# Tuning a minibinder against a Lactobacillaceae protein-tyrosine-phosphatase

Target phosphatase sequence: MVDCKINPNAVRTKKISFLERNAQIIAEPQRLYKLVEDGGLAQVTATSLVGTFGDQVQRTAKEFVKCGLVQVVASDAHTLKNRGFAMTKAYEVLNEMNSKYPERFATNARDLLNGEQIDTGEIVMPRKQRKH

Starting minibinder sequence: SINKPRAIVRNLLAYMPGPYAKPILREILKGKNLSKKEIKKILKEAVKIIKKAESGKSNFSISKEEAKEFIKAIKSVAKELGIDVDFSDDD

The site combines target strand residues Q43, V72 and A74, loop residue S75, and helical surfaces that include K81, M87, Y91 and the stretch from P102 to N114. The 91-residue binder meets it with helices 1, 2 and 4 and nearby loops. All structures and outcomes here come from computer prediction and may not reflect real binding.

Each mutant is built on and compared with the reference, the best design so far. Changes always refer to binder residues.

## Helix 1 and the loop that follows

Is the Y15D mutant predicted to bind the target more tightly than the starting reference?

Prediction: No, binding is far weaker. Y15, in helix 1, hydrogen-bonds to target Q43 and rests against V72, A74, L112 and L113. With aspartate, the model cannot place the binder reliably. Putting a small, charged group on this largely hydrophobic patch is probably costly.

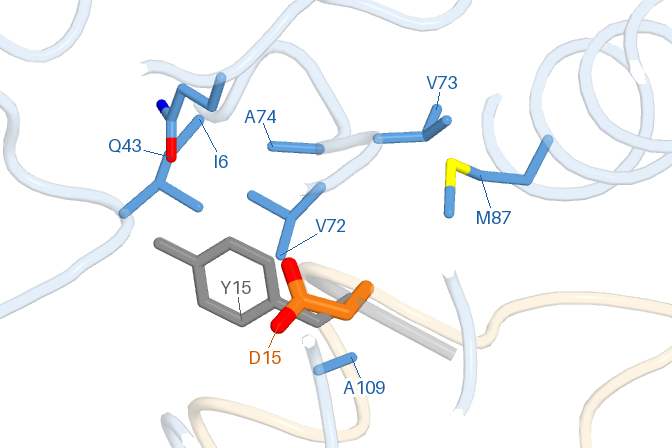
Y15D, with the old side chain in gray, the new one in orange and target residues, including Q43, V72 and A74, in blue. Only one of the repeated predictions is pictured each time, with dashes for its possible hydrogen bonds; the text goes by what most predictions agree on, which may be fewer bonds.

Does M16N give this binder better predicted affinity than the reference has?

Prediction: No, poorer affinity. Loop residue M16 leans on target L113, whereas asparagine only grazes target F85 and M87. A shorter, polar side chain seems a poor substitute among these nonpolar neighbours.

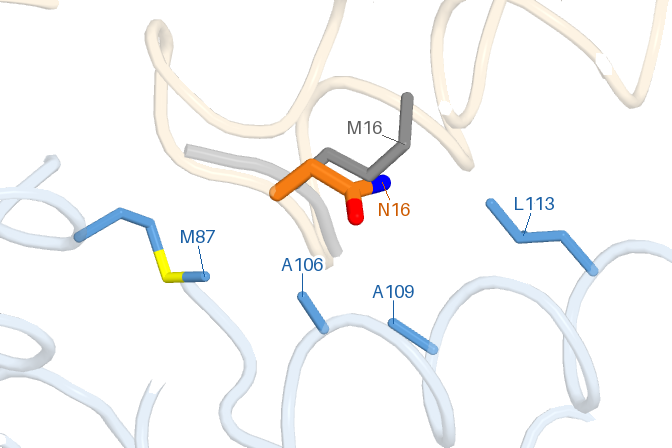
M16N beside target M87, A106, A109 and L113.

If we make L13H, do we lose predicted affinity?

Prediction: Yes, affinity falls. L13, in helix 1, only brushes target S75, yet the histidine mutant has no dependable binding arrangement. So light a contact hardly explains the loss; leucine may help support the binder's fold.

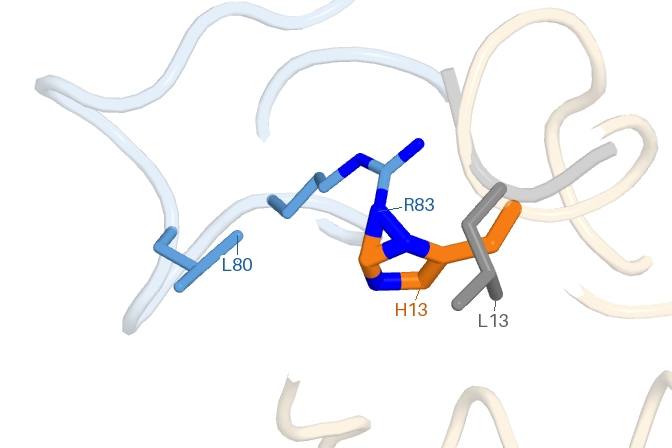
L13H near target L80 and R83.

## Along helices 1 and 2

Might I24V make this a weaker binder in the model?

Prediction: Not weaker; stronger, in fact. In helix 2, I24 lies against target A106 and R110. Valine keeps only R110, while binder M16 moves from target L113 to A106. Removing one carbon may let the surfaces settle together more comfortably. I24V joins the reference.

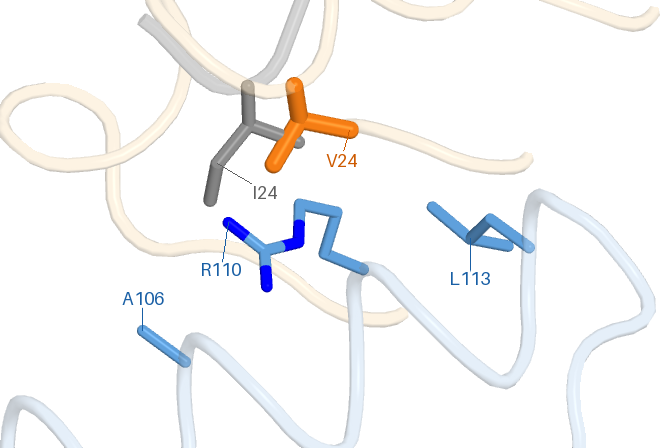
I24V with target A106, R110 and L113.

Is the K4L mutant expected to bind more tightly than this reference?

Prediction: Yes, much more tightly. Neither lysine nor leucine at this helix 1 position keeps steady contact with the target, and binder M16 loses its contact with target A106. The contacts do not explain the gain, though leucine might steady the binder itself. K4L is carried forward with I24V.

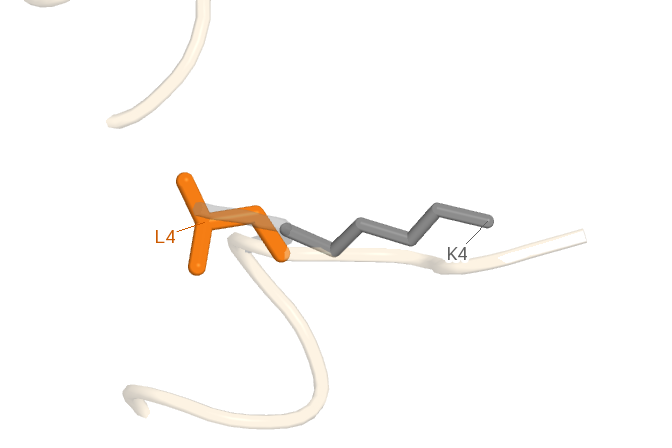
K4L, with no target residue close enough to be drawn.

Does I8R improve the computed affinity over the reference?

Prediction: No, affinity is much poorer. I8, in helix 1, has no lasting target contact. Arginine hydrogen-bonds to the backbone of target L113 and touches N114, but the binder shifts and its N11 leaves target L113. The added contacts may come at the expense of the overall fit.

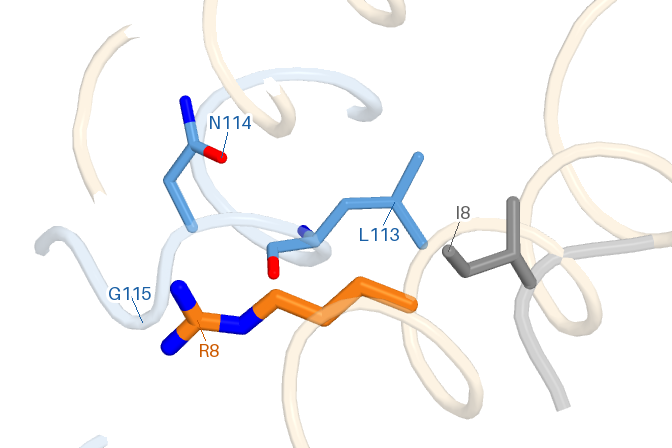
I8R near target L113, N114 and G115.

## The loop around F60 and the face of helix 2

If we make F60Q, does modelled affinity drop?

Prediction: Yes, it falls steeply. Binder loop residue F60 sits against target L80, while glutamine just skims target A77. Binder Y15 gains a hydrogen bond to target K15, which apparently cannot make up for losing the hydrophobic contact between ring and leucine.

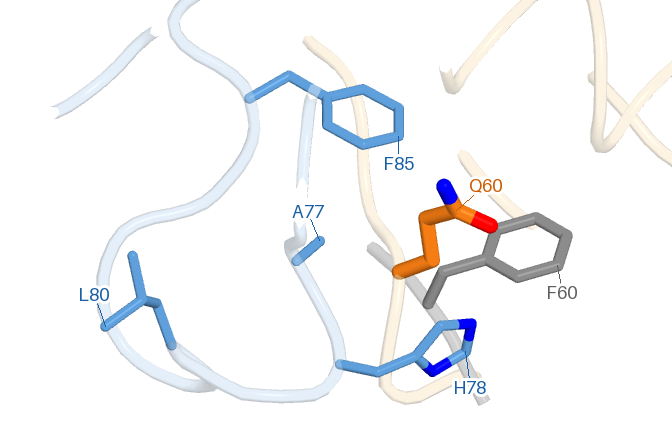
F60Q among target A77, H78, L80 and F85.

Would V24K leave us with a weaker predicted binder?

Prediction: Yes, a far weaker one. Valine simply rests on target R110. Lysine forms a salt bridge with target E103, hydrogen-bonds to T107 and lies along A106, T107 and R110. Binder E27 also gains a salt bridge with R110, and binder I28 a contact with it. However, lysine brings its positive charge close to that arginine, and repulsion or extra bulk may outweigh these additions.

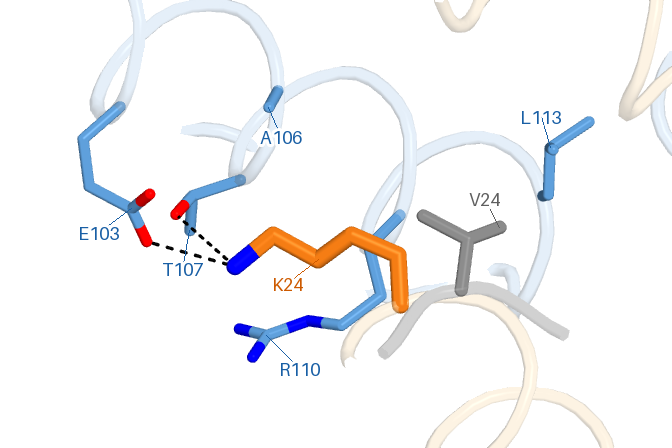
V24K with target E103, A106, T107 and R110.

Does the S61M mutant bind more tightly than the reference in the model?

Prediction: No, binding is far weaker. Both serine and methionine at this loop position touch target K81, so the contacts leave the loss unexplained. A small, polar residue may better suit the loop's shape.

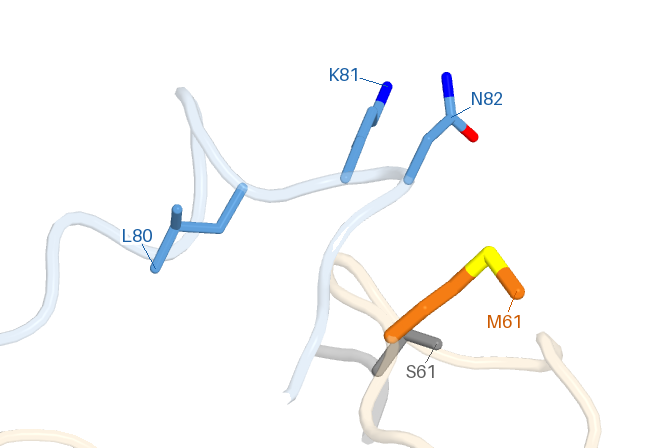
S61M beside target L80, K81 and N82.

Does F60A bring better expected affinity than the reference has?

Prediction: No, much poorer affinity. Alanine gives up the loop's contact with target L80 and scarcely reaches R83. Read alongside F60Q, this suggests that the position needs hydrophobic bulk, since a small nonpolar residue does not suffice either.

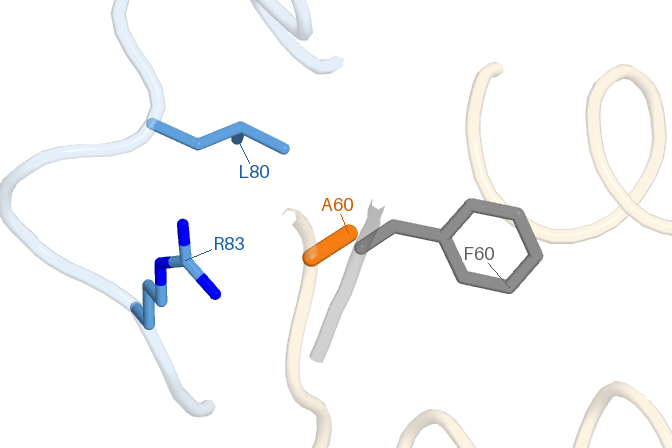
F60A near target L80 and R83.

## Side chains in and around the helical interface

If we make L12H, is predicted affinity lost?

Prediction: Yes, a great deal of it. L12, in helix 1, makes no consistent target contact, yet histidine leaves the binder's placement uncertain. The effect is probably indirect, perhaps through the packing that positions this helix.

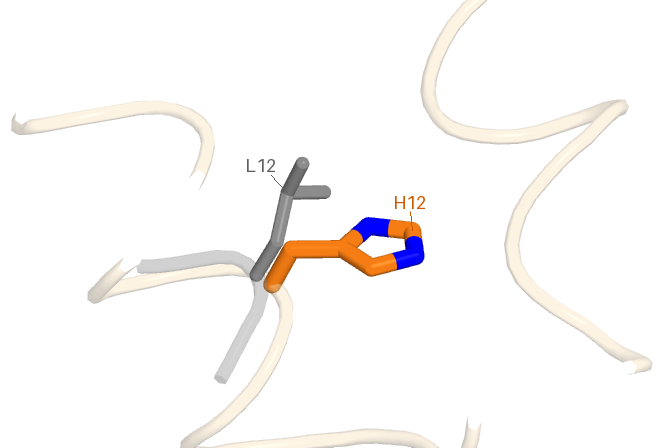
L12H, with no target residue near enough to show.

Could V24M make the binder's computed grip on the target weaker?

Prediction: Yes, much weaker. Methionine trades valine's steady contact with target R110 for glancing ones with A109 and R110, although binder M16 gains a contact with A109. Methionine is uncharged, so together with lysine and the original isoleucine it suggests that side chains larger than valine fit less well.

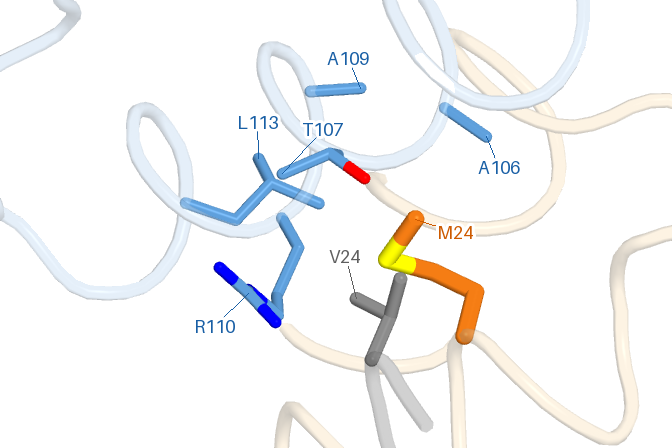
V24M with target A106, A109, R110 and L113.

Is the L12I mutant predicted to bind more tightly than the reference?

Prediction: No, binding is far weaker. Isoleucine faintly touches target L113, where leucine has no steady contact, which does not account for the drop. With histidine also unfavorable, helix 1 seems to need leucine's particular shape as well as its hydrophobicity.

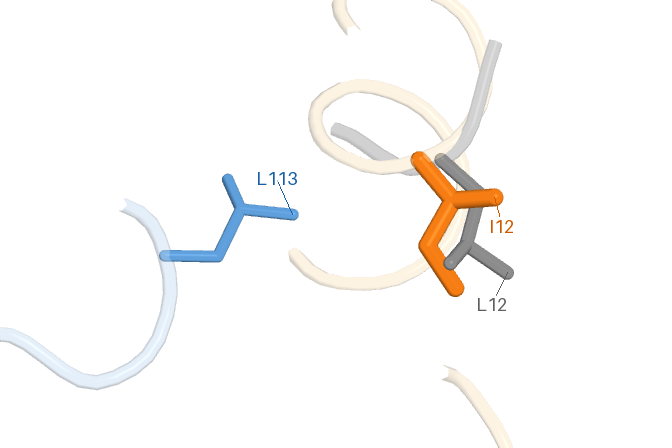
L12I beside target L113.

Does V24D give better modelled affinity than the reference has?

Prediction: No, far poorer affinity. Valine rests on target R110, and aspartate might seem a natural partner for an arginine, but no trustworthy complex emerges. Across the residues tried, position 24 appears to want something both compact and nonpolar.

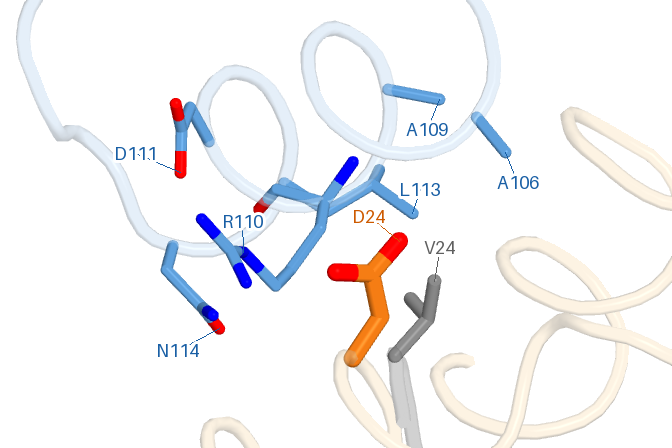
V24D laid onto the reference's pose, with target A106, A109, R110 and D111.

If we make Y20F, do we give up expected affinity?

Prediction: Yes, affinity falls sharply. Either ring at this helix 2 position lies against target Y91, P102 and A106. Elsewhere, binder Y15 loses target V72 and binder E27 loses R110. Tyrosine's hydroxyl may help seat the binder, although no hydrogen bond to the target is seen to explain this.

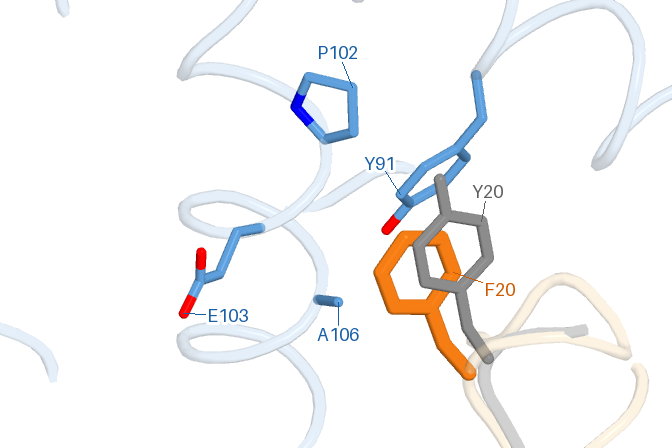
Y20F with target Y91, P102, E103 and A106.

Might E27S weaken the predicted binding?

Prediction: No, it strengthens it. E27, in helix 2, touches target R110. Serine keeps that contact and adds a hydrogen bond to target N114, while binder E66 loses its hydrogen bond to target T88. A short hydrogen-bonding side chain seems to suit this spot better than a long, charged one. E27S joins K4L and I24V in the reference.

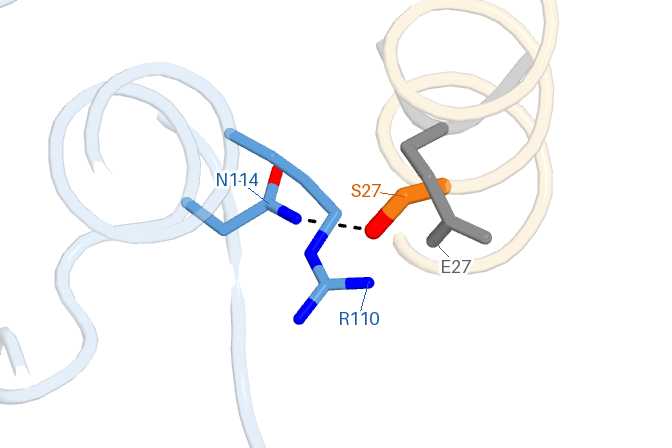
E27S beside target R110 and N114.

Is the A14N mutant computed to bind more tightly than the updated reference?

Prediction: No, binding is essentially unchanged. Alanine and asparagine at this helix 1 position make the same backbone-to-backbone hydrogen bond with target S75. That bond needs no particular side chain, which probably explains the tolerance. The reference keeps alanine.

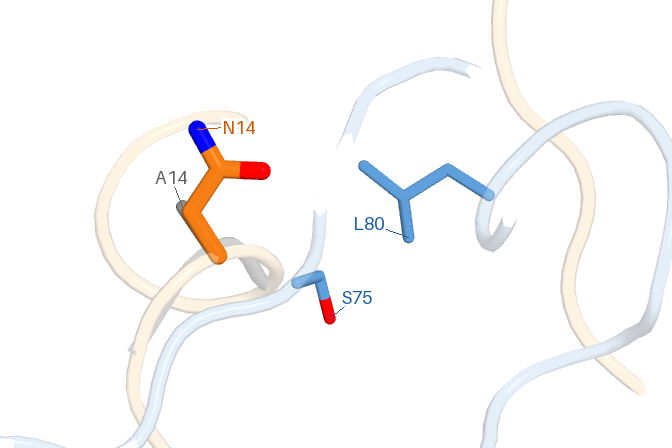
A14N near target S75 and L80.

Does I8R, now made on the reference carrying E27S, give better predicted affinity?

Prediction: No, much poorer affinity. Where isoleucine has no steady target contact, arginine touches target L113 and N114 and hydrogen-bonds to their backbones. Meanwhile binder N11 loses target L113, L13 loses F85, and Y15 loses A109. In both backgrounds, arginine seems to disturb how helix 1 sits.

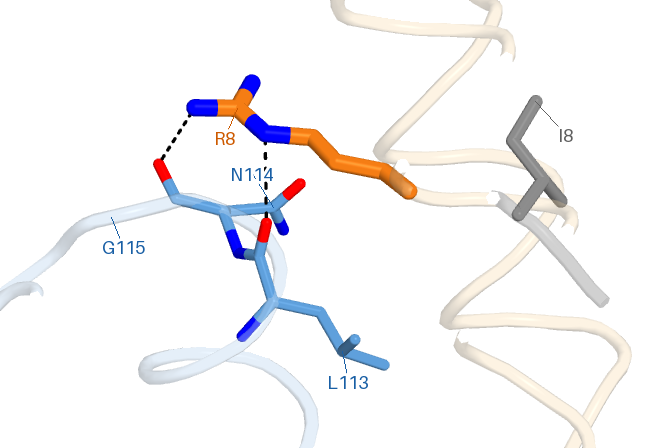
I8R, with the old binder laid onto the new pose, near target L113, N114 and G115.

## The whole interface

The best design is K4L+I24V+E27S. It is predicted to bind far better than the start, with a confidently modelled interface.

Final minibinder sequence: SINLPRAIVRNLLAYMPGPYAKPVLRSILKGKNLSKKEIKKILKEAVKIIKKAESGKSNFSISKEEAKEFIKAIKSVAKELGIDVDFSDDD

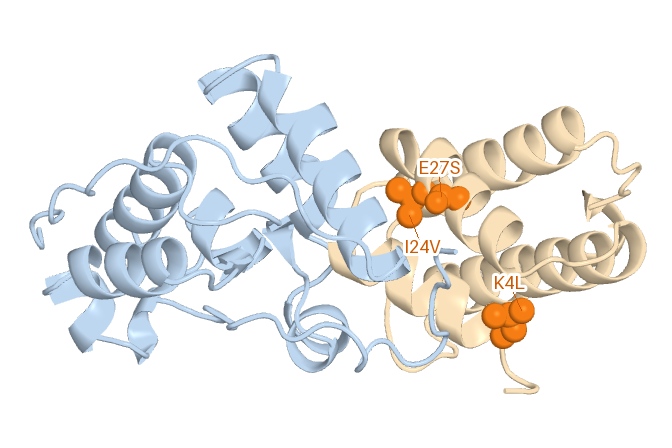
The final complex, with the target in pale blue, the binder in pale orange and the side chains that differ from the start as orange spheres.

The predictions favor aromatic side chains on this target's hydrophobic patches. Binder Y15 covers target V72, A74, A109, L112 and L113, Y20 meets Y91, P102 and A106, and F60 rests on L80. Binder L13, I62, E66 and F70 gather around target F85, while P17 lies on M87, T88 and Y91 and N11 on L113. Of these supporting positions, only 13 is tested.

Near target R110 and N114, the predictions favor small residues: nonpolar valine at binder position 24 and hydrogen-bonding serine at 27. Position 14 binds target S75 through its backbone and accepts alanine or asparagine. Leucine at 4 and 12, isoleucine at 8 and methionine at 16 are preferred despite making no steady target contact in the final model.

The predictions argue against shrinking the rings at 15 and 60 or replacing them with polar groups, removing the hydroxyl of Y20, putting histidine at 12 or 13, and placing methionine at 61. They also disfavor length or charge at 24 and arginine at 8, even where these add hydrogen bonds or salt bridges.